# Mutations in a minibinder against a thioredoxin family protein

Which surface does the binder cover? It lies across a mixed patch of the target, a thioredoxin family protein from Flavobacteriia: the start of the chain, the exposed edge of a strand, and nearby helices that carry both greasy and charged side chains. The structures and all effects on binding described here are computed by a structure prediction model; they are presumably reasonable guesses, not measured results.

Target sequence: MSKFGELIDAQVPVLIDFFTEWHEQSISMNETIRHVAAALGDKARVIKIDVDKNKELAEALRIKGLPTFMIYKNGQMVWRQSGEFDANTLITIIQEQA

Starting binder sequence: NKFMTKEQRELIEKIIQEVINVLVKIVPYDDDVLVYNGGKPKKLKKKEGKGKGKDKEFVKEIIKLLKKAEKDPENMEEILQKIRRIIRDFLSQ

How does the 93-residue binder sit there? Its first helix runs near the target's Ala60 and Arg62, and the loop after it passes Ser2, Leu7, Glu56 and Leu57. Its first strand pairs with the target strand at Val46 and Lys48, and its second helix faces Glu56, Glu59 and Ala60. This is the working design at the outset, and each variant is compared with the working design of its moment.

## Tyrosine 29 to phenylalanine, with glycine 39 to lysine

What happens when loop residue Tyr29 loses its hydroxyl and Gly39, in a turn near the target's Ala37 and Ala38, becomes lysine? The variant scores level with the working design, which stays. Phe29 keeps the backbone bond to Ser2 and the packing on Ser2, Lys3 and Leu7, and adds Met1. Lys39 finds no lasting partner. Keeping the aromatic ring probably preserves most of what Tyr29 offers.

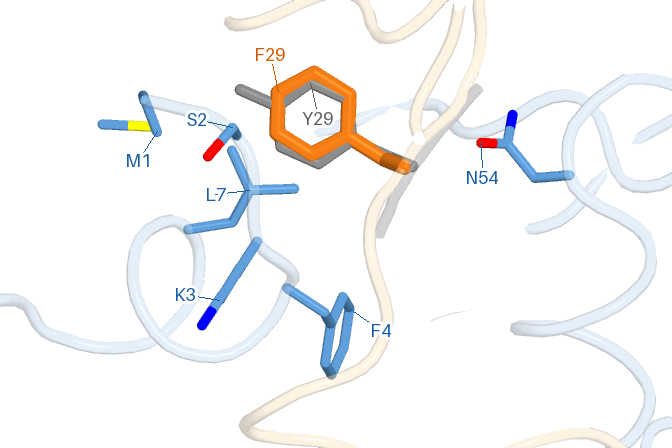
Tyrosine 29 to phenylalanine, old side chain gray and new one orange, with the target's Met1, Ser2, Lys3, Phe4, Leu7 and Asn54 in blue. Here and below, any dashes link polar atoms that lie close in one sampled model; a bond that most other predictions lack is treated as absent in the text.

## Valine 27 to arginine, with isoleucine 63 to lysine

Can two greasy contacts be exchanged for positive charge? Val27 sits in the loop after helix 1, and Ile63 in helix 2. The variant is inferior by the score and is set aside. Before, Val27 packs on the target's Glu56 and Leu57 and bonds to Phe4 through its backbone, while Ile63 packs on Glu59 and Ala60. The model cannot place the variant reliably, so its new contacts are unknown. Burying charge near Leu57 and Ala60 may be costly, but the two mutations cannot be separated here.

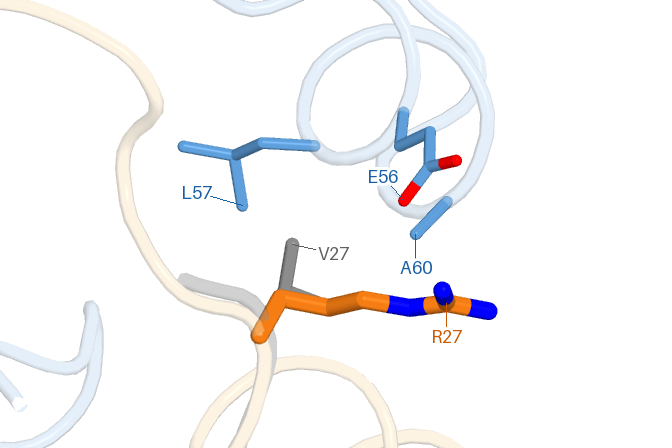
Valine 27 to arginine, with the target's Glu56, Leu57 and Ala60.

## Aspartate 32 to lysine

Does reversing the charge of Asp32, in the loop just before strand 1, matter? The variant ranks on a par with the working design, which is kept. Asp32 has no lasting contact; Lys32 forms a salt bridge with the target's Glu21, a backbone bond with Asp50 and packing on Asp50 and Lys53. Meanwhile the binder's Leu34 loses its packing on Lys48. The gains look substantial, yet the contacts do not explain why they bring no predicted benefit.

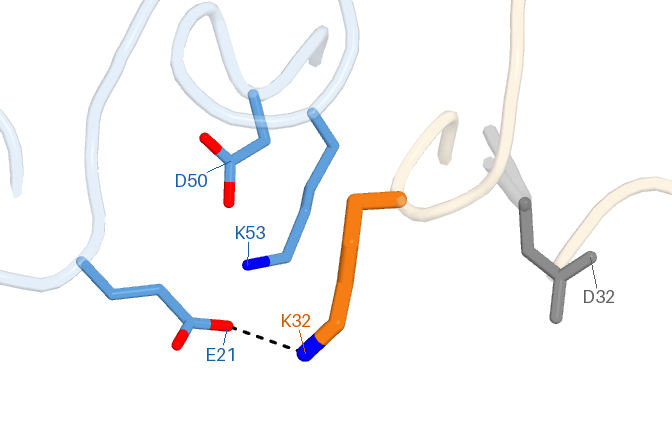
Aspartate 32 to lysine, with the target's Glu21, Asp50 and Lys53.

## Valine 27 to tryptophan

If the loop position at 27 is greasy, would a much larger greasy side chain serve better? This variant is expected to be a weaker binder, and the working design stands. Trp27 keeps the backbone bond to Phe4 and the packing on Glu56 and Leu57, and even reaches Ala60. In exchange, the binder's Val24 loses its own packing on Ala60. The bulk of tryptophan may crowd its neighbors.

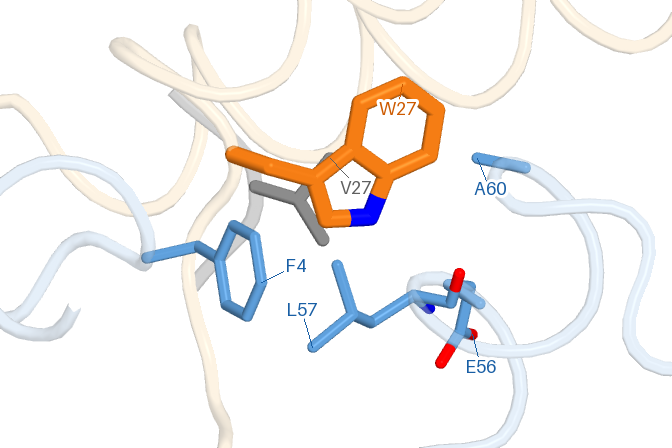
Valine 27 to tryptophan, with the target's Phe4, Glu56, Leu57 and Ala60.

## Lysine 25 to glutamine

What does the charge on Lys25, near the end of helix 1, contribute? Apparently little: the variant comes out even, and the working design continues. Lys25 bonds to the target's Gly5 through its backbone. With glutamine, neighboring Val24 makes that bond instead and gives up its packing on Ala60, while Gln25 only grazes Lys3, Gly5, Ile8 and Gly75. One backbone bond seems to replace the other.

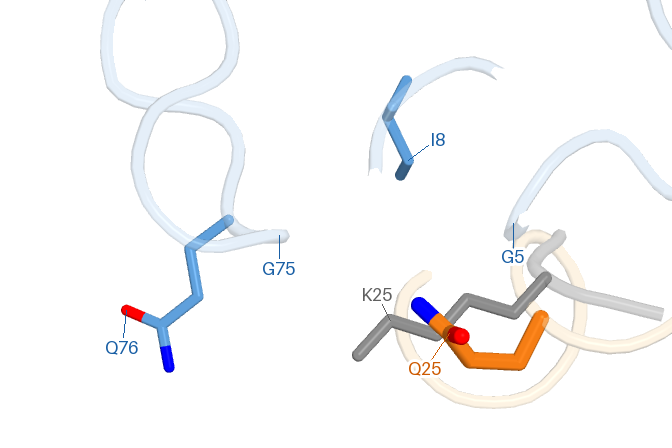
Lysine 25 to glutamine, with the target's Gly5, Ile8, Gly75 and Gln76.

## Lysine 25 to glycine

And if the side chain at 25 is removed altogether? The score again shows no real difference, so nothing is carried forward. Val24 takes over the bond to Gly5 but loses its packing on Ala60 and Leu61. Elsewhere, the binder's Val59 packs on Glu56 and its Glu70 forms a salt bridge with Lys64. These gains may offset the losses, and the side chain at 25 appears to matter little.

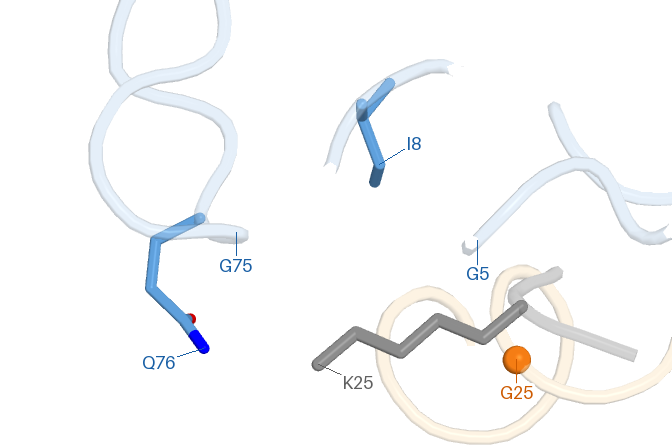
Lysine 25 to glycine, with the target's Gly5, Ile8, Gly75 and Gln76.

## Leucine 34 to phenylalanine

Would an aromatic ring suit strand 1, where Leu34 packs on the target's Lys48? The variant is superior by the score and becomes the working design. Phe34 keeps the packing and backbone bond with Lys48 and adds contact with Phe19. Nearby, the binder's Asp32 now bonds to Asp50 through its backbone and packs on it. A flat, greasy ring is a natural partner for Phe19, which probably helps.

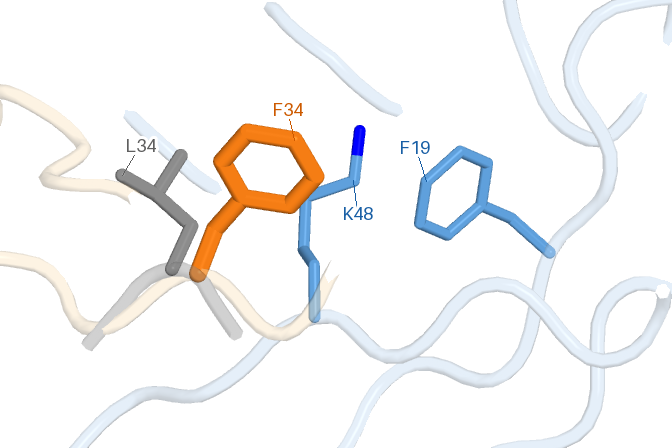
Leucine 34 to phenylalanine, with the target's Phe19 and Lys48.

## Tyrosine 29 to phenylalanine, alone

With Phe34 in place, does removing the hydroxyl of Tyr29 in the loop matter by itself? The two designs are nearly tied, and the working design keeps its tyrosine. The ring still packs on the target's Ser2, Lys3 and Leu7, adds Met1 and holds the backbone bond to Ser2. The hydroxyl has no bond of its own to the target in the model, which fits the small effect.

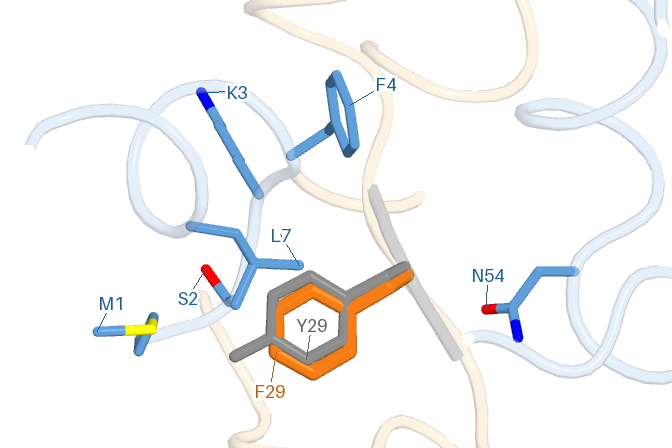
Tyrosine 29 to phenylalanine, with the target's Met1, Ser2, Lys3, Phe4, Leu7 and Asn54.

## Aspartate 30 to asparagine

Asp30 sits in the loop close to the target's Glu56, a like charge. Does neutralizing it help? No, the variant is inferior by the score, and Asp30 remains. Asn30 keeps the backbone bond to Asn54, and its side chain gains a hydrogen bond to the backbone of Lys53. However, the binder's Lys60 loses its salt bridge with Glu56. That loss may outweigh the relief of repulsion.

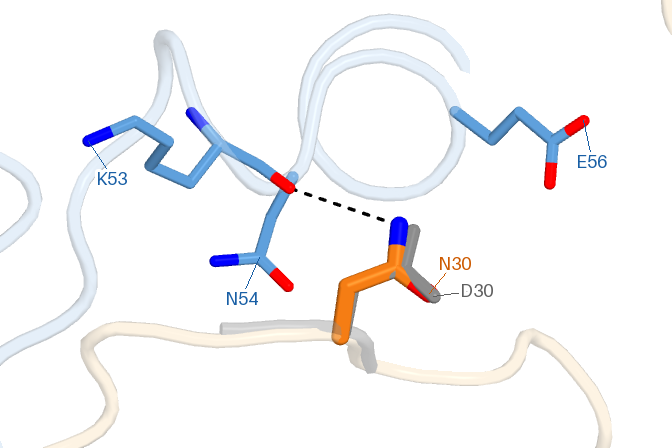
Aspartate 30 to asparagine, with the target's Lys53, Asn54 and Glu56.

## Valine 27 to methionine, with glycine 38 to valine

How does a longer, flexible greasy side chain at loop position 27 fare, alongside a branched one at Gly38, in the turn near Ala38? The variant is expected to be a much weaker binder and is dropped. Met27 keeps Val27's contacts and adds Ala60, while Val38 only brushes Ala37 and Ala38. The binder's Asp31 loses its backbone bond to Asn54, and Asp32 its packing on Asp50. Added bulk may disturb the loop, though neither mutation can be singled out.

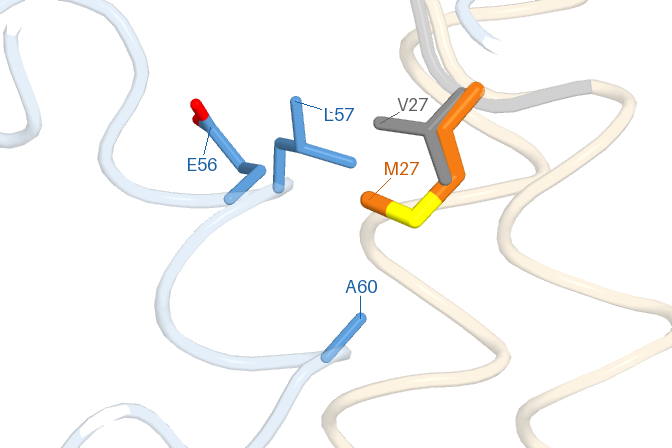
Valine 27 to methionine, with the target's Glu56, Leu57 and Ala60.

## Phenylalanine 34 to aspartate, with valine 35 to phenylalanine

What if the aromatic ring in strand 1 moves one place along, leaving an acid at 34? The variant is inferior by the score, and Phe34 stays. Asp34 keeps its backbone bond and packing with Lys48 but loses Phe19. Phe35 packs on Arg45 and Ile47, where Val35 hardly makes contact. An acid cannot replace a ring against Phe19, a likely part of the cost, but the mutations are not tested apart.

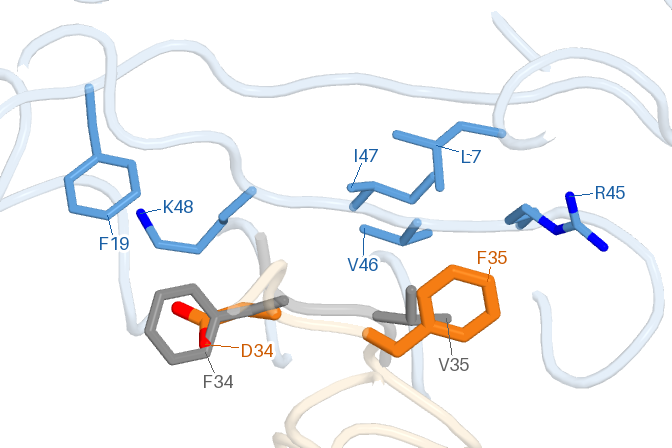
Phenylalanine 34 to aspartate and valine 35 to phenylalanine, with the target's Leu7, Phe19, Arg45, Val46, Ile47 and Lys48.

## Glycine 39 to serine

Can a small polar side chain make use of the turn at Gly39? The variant is about equal by the score, and glycine is retained. Gly39 skims Arg34, Ala37 and Ala38, whereas Ser39 packs on Arg34. That single contact is probably too minor to register.

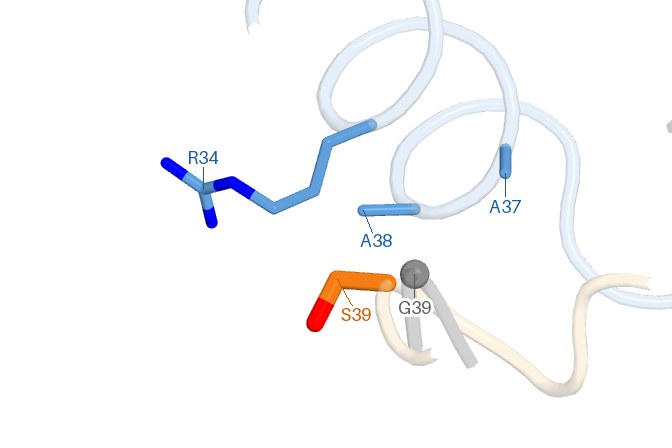
Glycine 39 to serine, with the target's Arg34, Ala37 and Ala38.

## Lysine 47 to arginine

Does it matter which positive side chain occupies loop position 47? The score barely distinguishes them, and lysine stays. Lys47 makes a backbone bond to the target's Ser2; Arg47 loses it and has only slight contact there. Since the charge is unchanged and the bond's loss costs little, this edge of the interface seems tolerant.

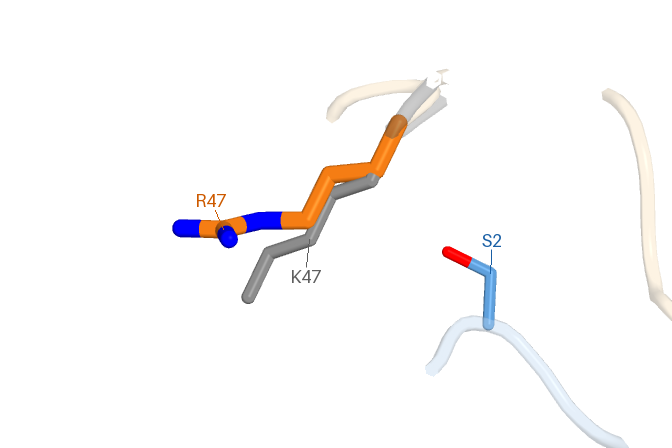
Lysine 47 to arginine, with the target's Ser2.

## Tyrosine 29 to glutamate, with valine 35 to proline

What follows when the loop's aromatic Tyr29 becomes an acid and Val35, inside strand 1, becomes proline? The variant is far inferior by the score, and neither mutation is kept. Tyr29 had packed on Ser2, Lys3 and Leu7, while Val35 only skirted Val46 and Ile47. The predicted placement is too uncertain to read new contacts. Glutamate lacks a greasy ring and proline tends to disrupt strands, so either could be to blame.

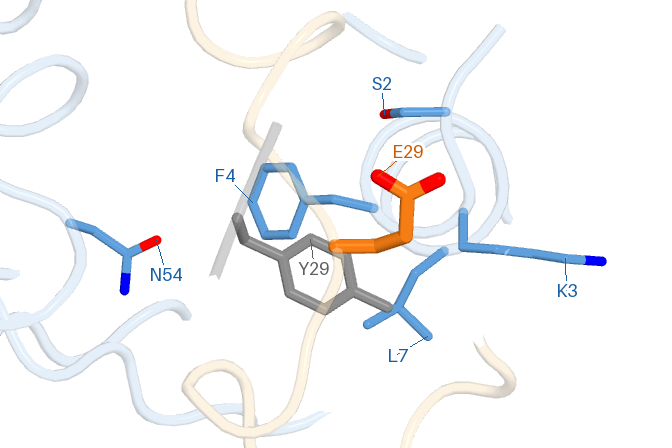
Tyrosine 29 to glutamate, with the target's Ser2, Lys3, Phe4, Leu7 and Asn54.

## Glutamate 70 to arginine

Glu70, in helix 2, forms a salt bridge with the target's Arg62. Is reversing its charge harmful? Surprisingly, the variant holds level, though the working design keeps glutamate. Arg70 now sits near Arg62 as a like charge. The contacts alone would suggest a loss, and they do not explain the tie.

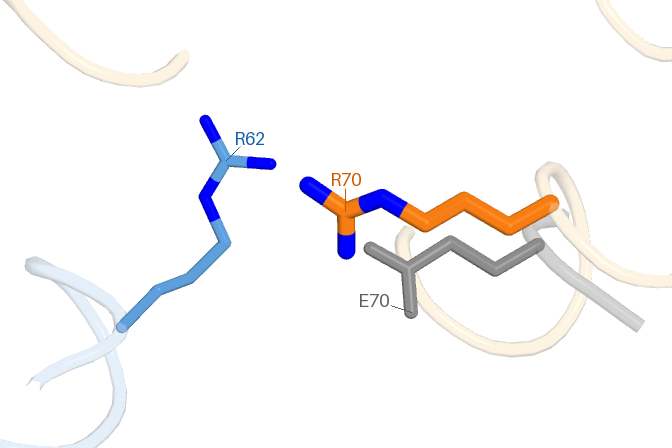
Glutamate 70 to arginine, with the target's Arg62.

## Isoleucine 63 to lysine, alone

Could a lysine in helix 2 profit from the target's Glu59? The variant is expected to be a weaker binder, so Ile63 stays. Lys63 does gain a salt bridge with Glu59, but the packing on Glu59 and Ala60 goes. The binder's Lys60 also loses its packing and salt bridge with Glu56, while Pro28 gains packing there. One new charge pair probably does not repay these losses.

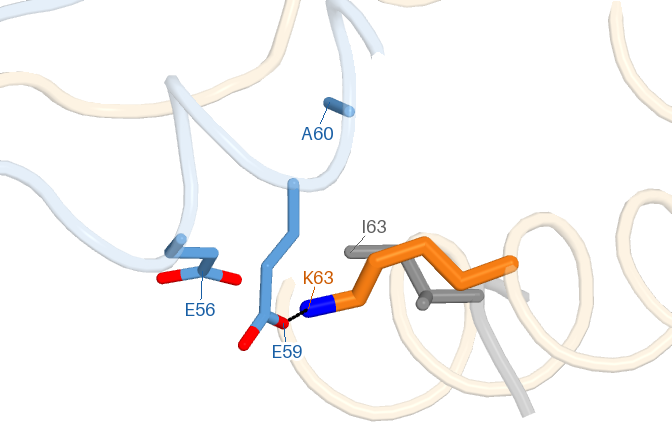
Isoleucine 63 to lysine, with the target's Glu56, Glu59 and Ala60.

## Isoleucine 16 to alanine, with valine 19 to alanine

Ile16 and Val19 lie in helix 1 without lasting target contacts. What does trimming both do? The variant is superior by the score, and both alanines are carried forward. Ala16 packs on Arg62, while Ala19 still touches nothing steadily. The binder's Ile20 gains Leu61 and Leu23 gains Ala60; Val24 takes the backbone bond to Gly5 from Lys25 but loses Ala60 and Leu61. Smaller side chains may let the helix settle differently, with credit shared between the two.

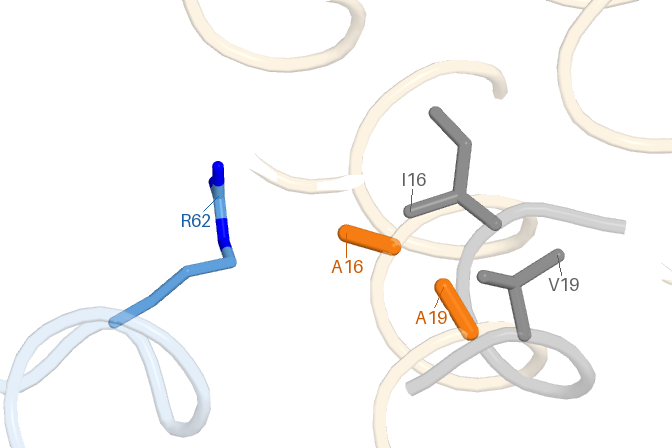
Isoleucine 16 to alanine and valine 19 to alanine, with the target's Arg62.

## Lysine 25 to proline

With Lys25 now only grazing Lys3 and Gly5, can the end of helix 1 accept proline? It can, with no clear change in score, and the working design stays put. Pro25 grazes the same two residues, and Val24 loses its packing on Ile8. Because Val24 already holds the bond to Gly5, position 25 probably has little left to lose.

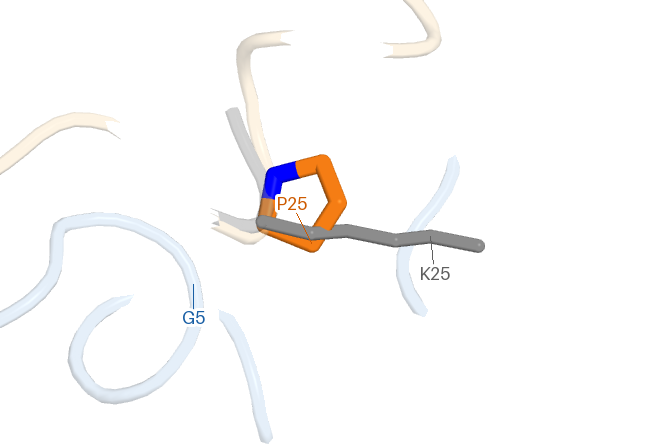
Lysine 25 to proline, with the target's Gly5.

## Valine 24 to glutamine

Val24, in helix 1, packs on the target's Phe4 and Ile8 and bonds to Gly5 through its backbone. Is a polar side chain tolerable there? More than tolerable: the variant is expected to be a stronger binder and becomes the working design. Gln24 keeps all those contacts, packs on Tyr72 and hydrogen-bonds to it, though the binder's Val33 loses Leu7. The polar partner at Tyr72 likely favors glutamine.

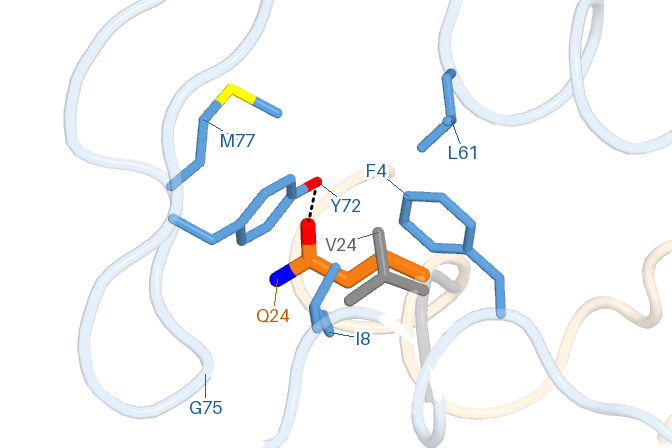
Valine 24 to glutamine, with the target's Phe4, Ile8, Leu61, Tyr72, Gly75 and Met77.

## The final design

Which design finishes best? The last working design does, with Ala16, Ala19, Gln24 and Phe34, and it is far superior to the start by the score.

Final binder sequence: NKFMTKEQRELIEKIAQEAINVLQKIVPYDDDVFVYNGGKPKKLKKKEGKGKGKDKEFVKEIIKLLKKAEKDPENMEEILQKIRRIIRDFLSQ

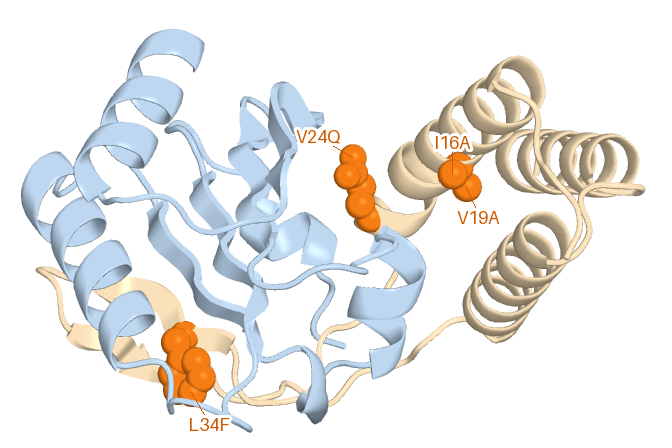
The whole final complex, with the target pale blue, the binder pale orange and the side chains that differ from the start shown as orange spheres.

## What this target wants from a binder

Which positions carry the interface? The predictions favor an aromatic residue at 34, against Phe19, and glutamine at 24, which joins greasy contacts with a bond to Tyr72. They favor valine at 27: tryptophan alone does worse, and arginine and methionine fail in company with other mutations. Isoleucine at 63 is preferred to lysine, even with Glu59 nearby. Asp30 is better left acidic, and small residues at 16 and 19 help as a pair.

Where is there freedom? In the model, position 25 accepts glutamine, glycine or proline, and 29 accepts either tyrosine or phenylalanine. Mutations at 32, 39, 47 and 70 also change little, even when a salt bridge appears or disappears.

What should be avoided? The predictions advise against extra bulk at 27 and against trading greasy packing at 63 for charge. An acid at 29 or 34, and proline at 35, are also suspect, but each was tried only alongside another mutation. A new contact is not a gain in itself; it has to be worth more than the contacts it displaces.